User: The target is the bacterial copper chaperone CopZ: MKSQIHLCQADIPTEILVFKTNLATKKRGKAAGHILNQNSSIVEWSIDMEDIDNVLRIVTSGNISEYQIIKMLRTNGFLCEILLD
The starting nanobody, numbered sequentially along its chain, is: EVQLVESGGGLVEAGGSLRLSCVASGLTSSINPMAWFRQVPGQEREFVSHISRFGGLTYYADSVKGRFTISRDNAKNAMYLQMNELKPDDTAVYYCAASTLGGVGTRSPDGYDFWGQGTQVTVSS

Predicted structure:
Amino acid sequence: MKSQIHLCQADIPTEILVFKTNLATKKRGKAAGHILNQNSSIVEWSIDMEDIDNVLRIVTSGNISEYQIIKMLRTNGFLCEILLD
Amino acid sequence: EVQLVESGGGLVEAGGSLRLSCVASGLTSSINPMAWFRQVPGQEREFVSHISRFGGLTYYADSVKGRFTISRDNAKNAMYLQMNELKPDDTAVYYCAASTLGGVGTRSPDGYDFWGQGTQVTVSS
């Protein structure tokens, strides 16, 4: 029911998850983005390559955890860990 | 393939407000994110703000934070920049930019594939 969550107006509960990564190049960022785009619980994402931690921010619909995202990226050869404020 | 047209620039007194608009046309379904940059002659384009496709992730340069608000209306294929409390230092040509790179390198001009022609904002003291 992905469309129900993504298309149901501005008051849909979403969560922003923040990670430290090794996504330091456009090529690596695009590759990770392809993986992220395959998951319907990920609404949108941004990679700040200019940050020393190459911060990845992910807006989720709430049906995916930080640990599932970390596993997904690590399985595909990327470093990813939770970034605490 | 994607065309961006800015509007809303002009001459305004310090402390005033302007609202810039950017309308996208063409293959707009692939755009993520969109951004505003500005440029003073002889200087590099300066990042102002960007917004993700659905508006959940926004970022502002420190020099404009609290005074400028970026927004987006996907039904109109439009992005806006509300500029309040304008200062003479905000005088520049403002450019709309769009990326197909999914948000990679969003604070750098290198992260954006399409650019508008720019709209002049002049803030008098």

Model: All structures and binding outcomes here are computed predictions, not measurements.

User: After G55T+L57Y in the binder's CDR2, does binding go down?

Model: Yes, predicted binding falls sharply. In the starting design, G55 grazes target E44, while L57 rests against target I16, W45, R57 and V59. The variant has no reliable pose, so its contacts cannot explain the loss.

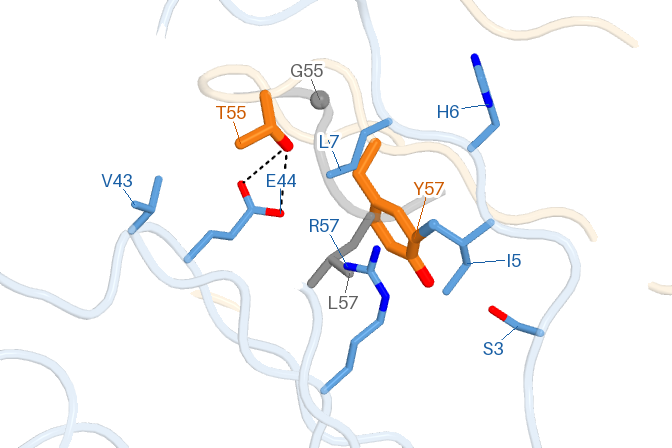
L57Y and G55T near target V43, E44 and R57, with old side chains gray, new ones orange and target residues blue. Here and below, any dashes link polar atoms that lie close in one sampled model; the text counts only contacts that most of the models share.

User: True or false: compared with the starting design, F54R+G55K+L57T in CDR2 changes binding very little.

Model: False; predicted binding deteriorates greatly, again without a trustworthy pose. Originally, F54 packs against target E44 and hydrogen-bonds to it through the backbone. Adding positive charge near that glutamate may look attractive, but the variant also sacrifices hydrophobic side chains at 54 and 57.

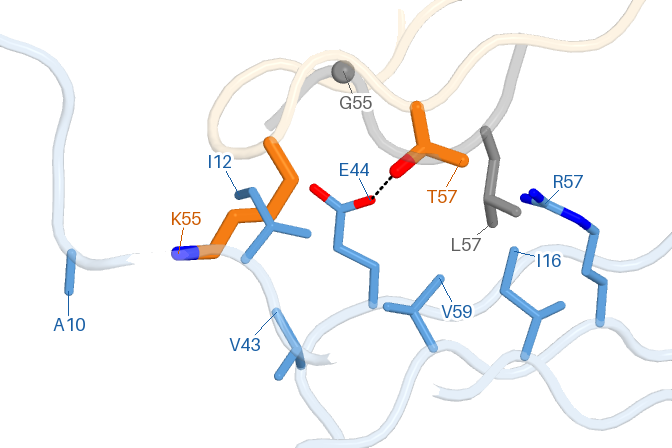
L57T and G55K with target I16, E44, R57 and V59.

User: Does L101Q+G105F+S108D in CDR3 gain or lose affinity?

Model: It gains predicted affinity and becomes the current lead. The pose shifts. G105 had a backbone hydrogen bond with target I47; F105 instead packs against target K26, G29, K30, W45, I47 and M49. S108 only brushed target E50, whereas D108 forms a salt bridge with target K26. Q101 gives up L101's packing on target K30. The buried ring and new charge pair may both help.

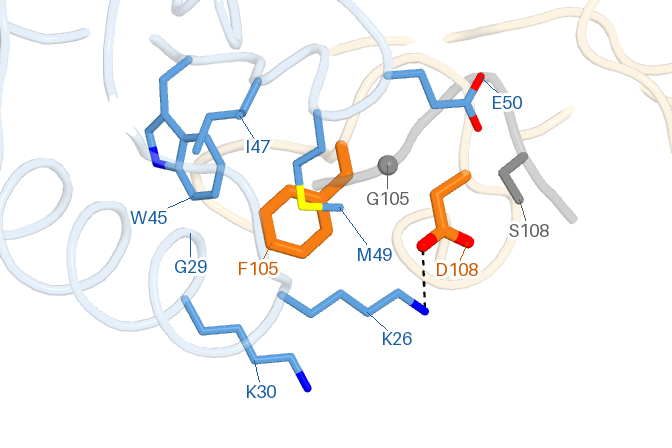
G105F and S108D with target K26, K30, W45, I47 and E50.

User: How does F54S+G56F in CDR2 alter the interaction?

Model: The predicted interaction is greatly diminished. In a shifted pose, position 54 trades packing on target I12, T14 and V43 for hydrogen bonds to target E44. G56 grazed target I16, while F56 lies against target T14 and V59. The new contacts apparently fail to make up for the lost packing.

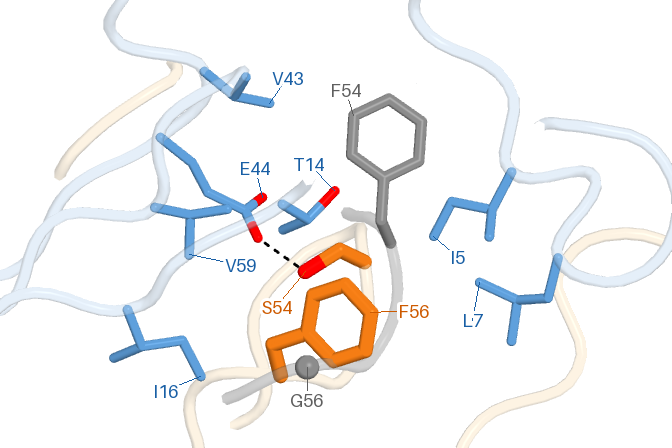
F54S and G56F with target T14, V43, E44 and V59.

User: With F54L+G56L at the same positions, does binding go down?

Model: No, predicted binding goes up, making this the current lead. The pose moves again: L54 leaves the phenylalanine's patch to pack on target E44 and bond to it through the backbone, and L56 reaches target V59. Binder S52 regains its starting hydrogen bond to E44. Leucines seem to fit this strand surface better than the serine and phenylalanine pair, though neither can be credited alone.

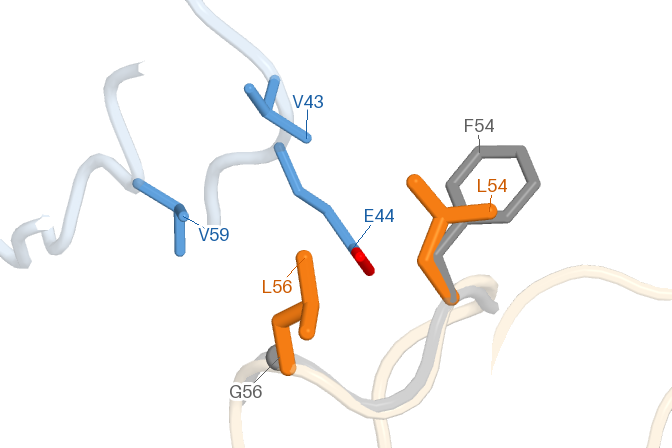
F54L and G56L with target V43, E44 and V59, the old binder overlaid on the new pose.

User: True or false: V104L+D108W in CDR3 changes binding very little.

Model: False; predicted binding improves, and this becomes the current lead. V104 packed only on target M49, while the longer L104 also reaches K26, G29 and K30 on the target helix. In the preceding lead's pose, D108 sat near the like charge of target E50; W108 packs against that residue instead. Better filling and relief of repulsion probably contribute.

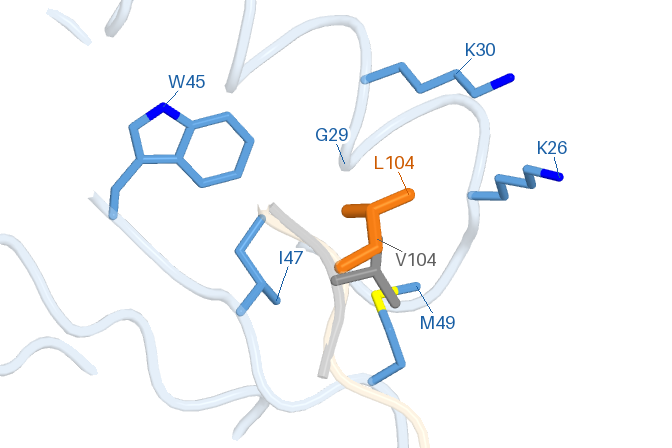
V104L with target K26, G29, K30 and M49.

User: Does S52T+L54S+F105L, spanning both loops, gain or lose affinity against the current lead?

Model: It loses much predicted affinity. Binder positions 52 and 54 still hydrogen-bond to target E44 but no longer pack on it. L105 keeps F105's backbone bond with target I47, loses the one with M49, and packs on S46 and I47 instead of D48. Polar contact alone may not be enough around E44.

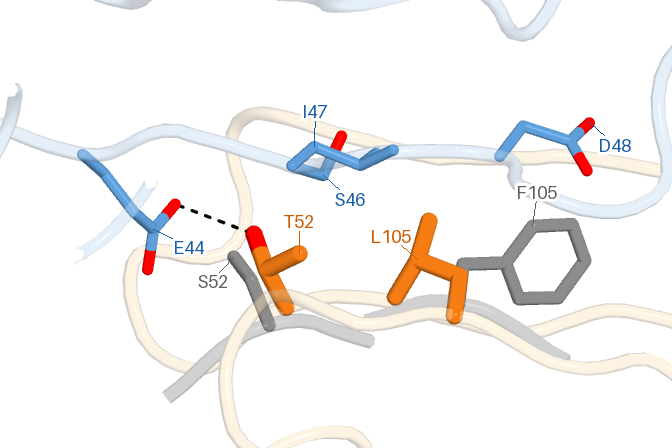
F105L and S52T with target E44, S46, I47 and D48.

User: How does L56R+F105L alter the interaction?

Model: The predicted interaction is diminished. R56 keeps the leucine's contacts with target E44 and V59 and adds hydrogen bonds to target T14 and the Q9 backbone. However, L105 again lacks the backbone bond with target M49, and binder S52 and L57 stop packing on E44. Those losses may outweigh the additions.

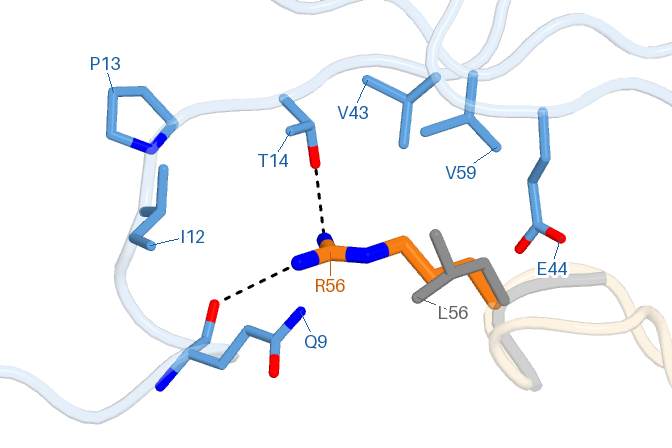
L56R with target Q9, T14, E44 and V59.

User: Q101L+F105G restores two starting residues. Does binding go down?

Model: Yes, predicted binding drops steeply. Q101 now hydrogen-bonds to target K30, which L101 merely skims. G105 retains the backbone bond with target I47 but loses the M49 bond and the D48 packing. The ring may help hold CDR3 in shape, something flexible glycine would do poorly.

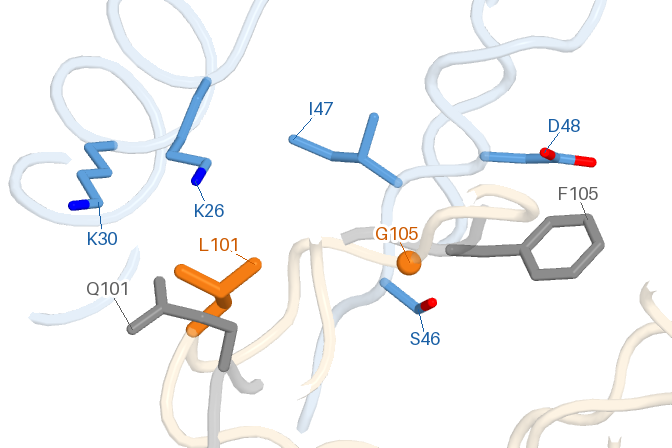
F105G and Q101L with target K30, I47 and D48.

User: True or false: G55Q+L57T changes binding very little.

Model: False; predicted binding deteriorates markedly. Q55, like the glycine, hardly meets target E44. L57 spans target I16, E44, W45, S46, R57 and V59, but the smaller, polar T57 packs only on S46. Neighboring binder residues lose contacts too, suggesting that leucine anchors this loop on the target's strands.

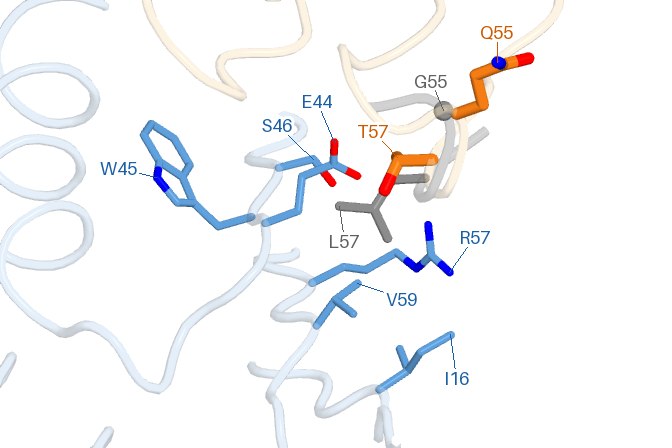
L57T and G55Q with target I16, E44, W45, S46, R57 and V59.

User: Does Q101A+R107K in CDR3 gain or lose affinity?

Model: It loses predicted affinity. A101 cannot make the glutamine's hydrogen bond to target K30. R107 forms salt bridges with D48 and E50 in the target's acidic loop, while K107 only grazes E50. The charge is unchanged, so arginine's reach and broad guanidinium group may matter.

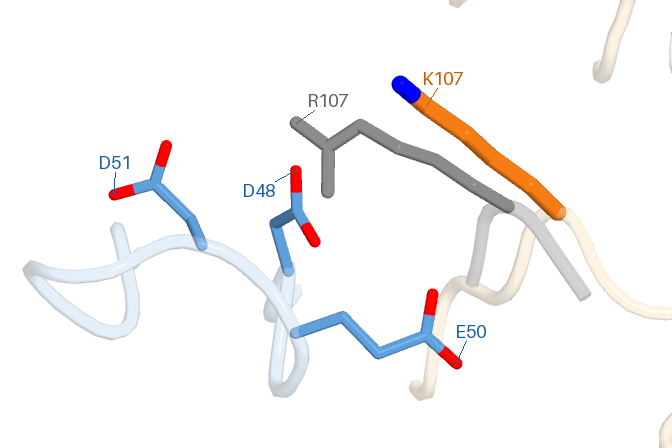
R107K with target D48, E50 and D51.

User: How does Q101G+F105G alter the interaction?

Model: The predicted interaction is much diminished. The hydrogen bond from 101 to target K30 disappears, and position 105 goes from backbone bonding with target I47 and M49 to faint contact. Binder R107 also loses its backbone bond to target E50. The extra glycines may leave CDR3 too loose.

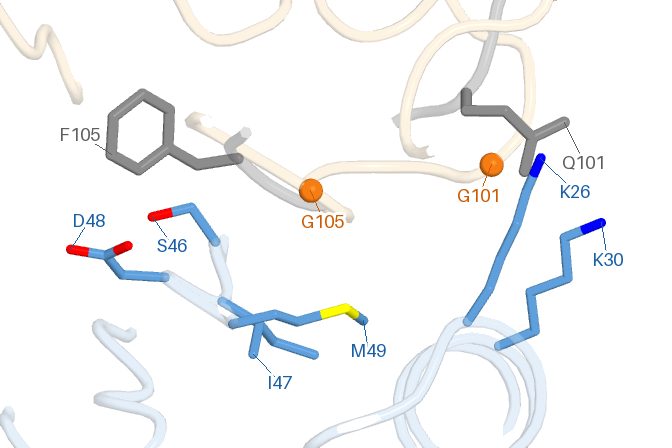
F105G and Q101G with target K30, I47, D48 and M49.

User: After Y59H in CDR2 and T106P in CDR3, does binding go down?

Model: Yes, predicted binding falls a long way. Y59 hydrogen-bonds to target S46 and packs on it and target R57; the shorter H59 only brushes target D48 and R57. T106 hydrogen-bonds to target E50, whereas proline has no donor and just skims target I47. Either loss could be responsible.

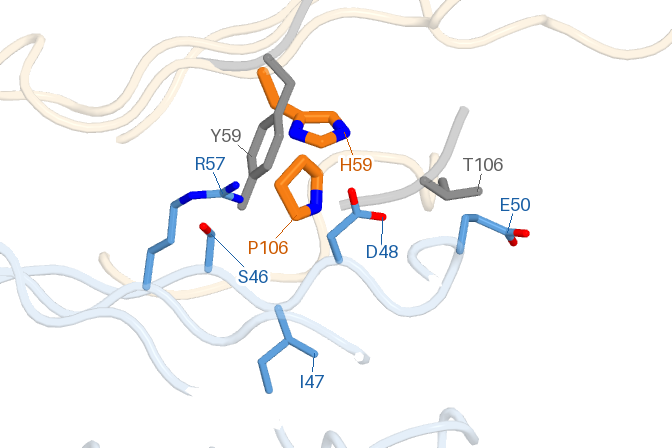
Y59H and T106P with target S46, I47, D48, E50 and R57.

User: True or false: L56F+L57R changes binding very little.

Model: False; predicted binding deteriorates severely. F56 keeps L56's contacts with target E44 and V59 and adds a backbone bond to target R57. The binder's new R57, however, loses most of the leucine's packing and sits near the like charge of target R57. That seems the likelier cause, although the mutations are not separated.

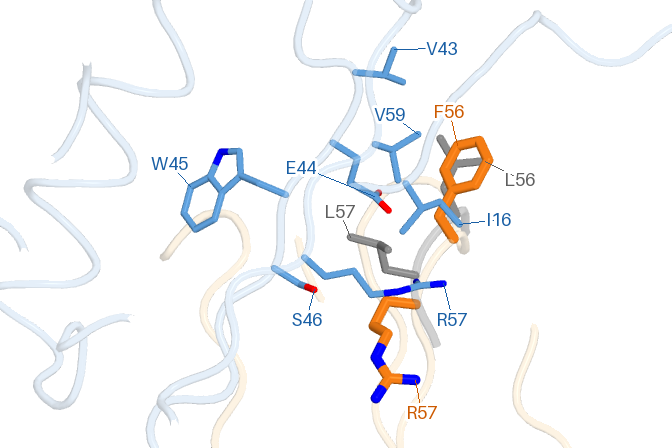
L57R and L56F with target I16, E44, W45, R57 and V59.

User: Does Y59I+Q101L+F105W gain or lose affinity?

Model: It loses considerable predicted affinity. I59 packs on target D48, abandoning the tyrosine's hold on target S46 and R57, and L101 loses the bond to target K30. W105 preserves the backbone bonds with target I47 and M49 while packing on S46 instead of D48, so the damage may lie mainly at 59 and 101.

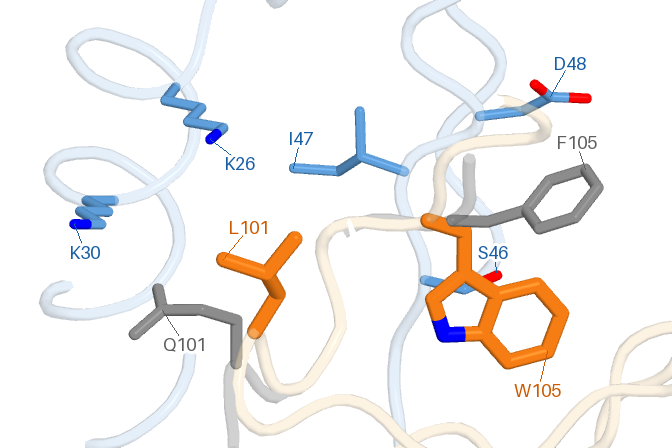
F105W and Q101L with target K30, S46, I47 and D48.

User: How does G103R+F105P in CDR3 alter the interaction?

Model: The predicted interaction is drastically diminished, and no dependable pose emerges. In the current lead, both positions make backbone hydrogen bonds with target I47. Proline lacks a backbone NH and arginine needs far more room than glycine, so either could plausibly disrupt that pairing.

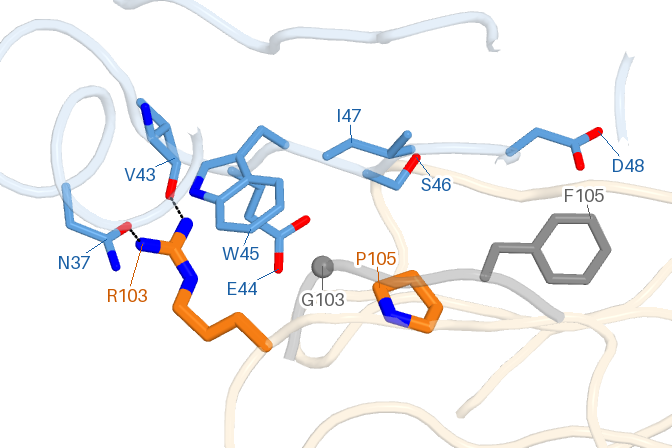
F105P and G103R with target W45, S46, I47 and D48.

User: After L104I+F105G, does binding go down?

Model: Yes, predicted binding declines sharply. I104 keeps the leucine's packing on target K26, G29, K30 and M49 and adds W45. G105 trades backbone bonds with target I47 and M49 for glancing contact. Every variant that returns 105 to glycine fares far worse, which points to that mutation without isolating it.

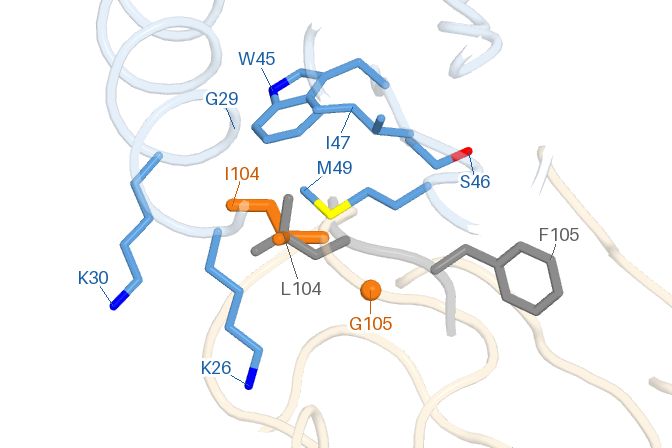
L104I and F105G with target K26, K30, W45, I47 and M49.

User: Which design is best overall, and what does this target want from a binder?

Model: The best carries F54L+G56L+L101Q+V104L+G105F+S108W, with a confidently modelled interface and far better predicted binding than the start: EVQLVESGGGLVEAGGSLRLSCVASGLTSSINPMAWFRQVPGQEREFVSHISRLGLLTYYADSVKGRFTISRDNAKNAMYLQMNELKPDDTAVYYCAASTQGGLFTRWPDGYDFWGQGTQVTVSS

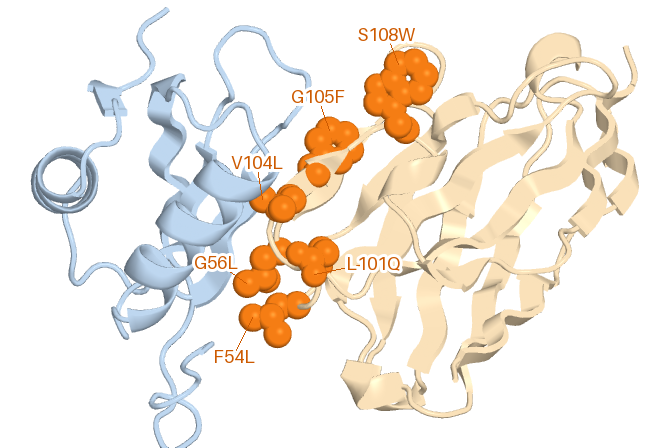
The final complex, with the target pale blue, the binder pale orange and side chains differing from the start as orange spheres.

In CDR2, the predictions favor leucines at 54, 56 and 57 against the target's strands, with S52 and the loop backbone hydrogen-bonding to target E44, and Y59 reaching target S46 and R57.

In CDR3, they favor G103 and F105 pairing with the target backbone around I47, L104 packing between the target helix and M49, and Q101 bonding to target K30. The target's acidic loop suits T106 as a hydrogen-bond donor, R107 for salt bridges and W108 for packing.

They disfavor replacing L57, serine at 54, glycine or leucine at 105, proline at 105 or 106, and like charges near target E50 or R57. Because the mutations come in groups, these preferences are inferences, but the predictions consistently favor preserving snug packing and backbone pairing over simply adding polar contacts.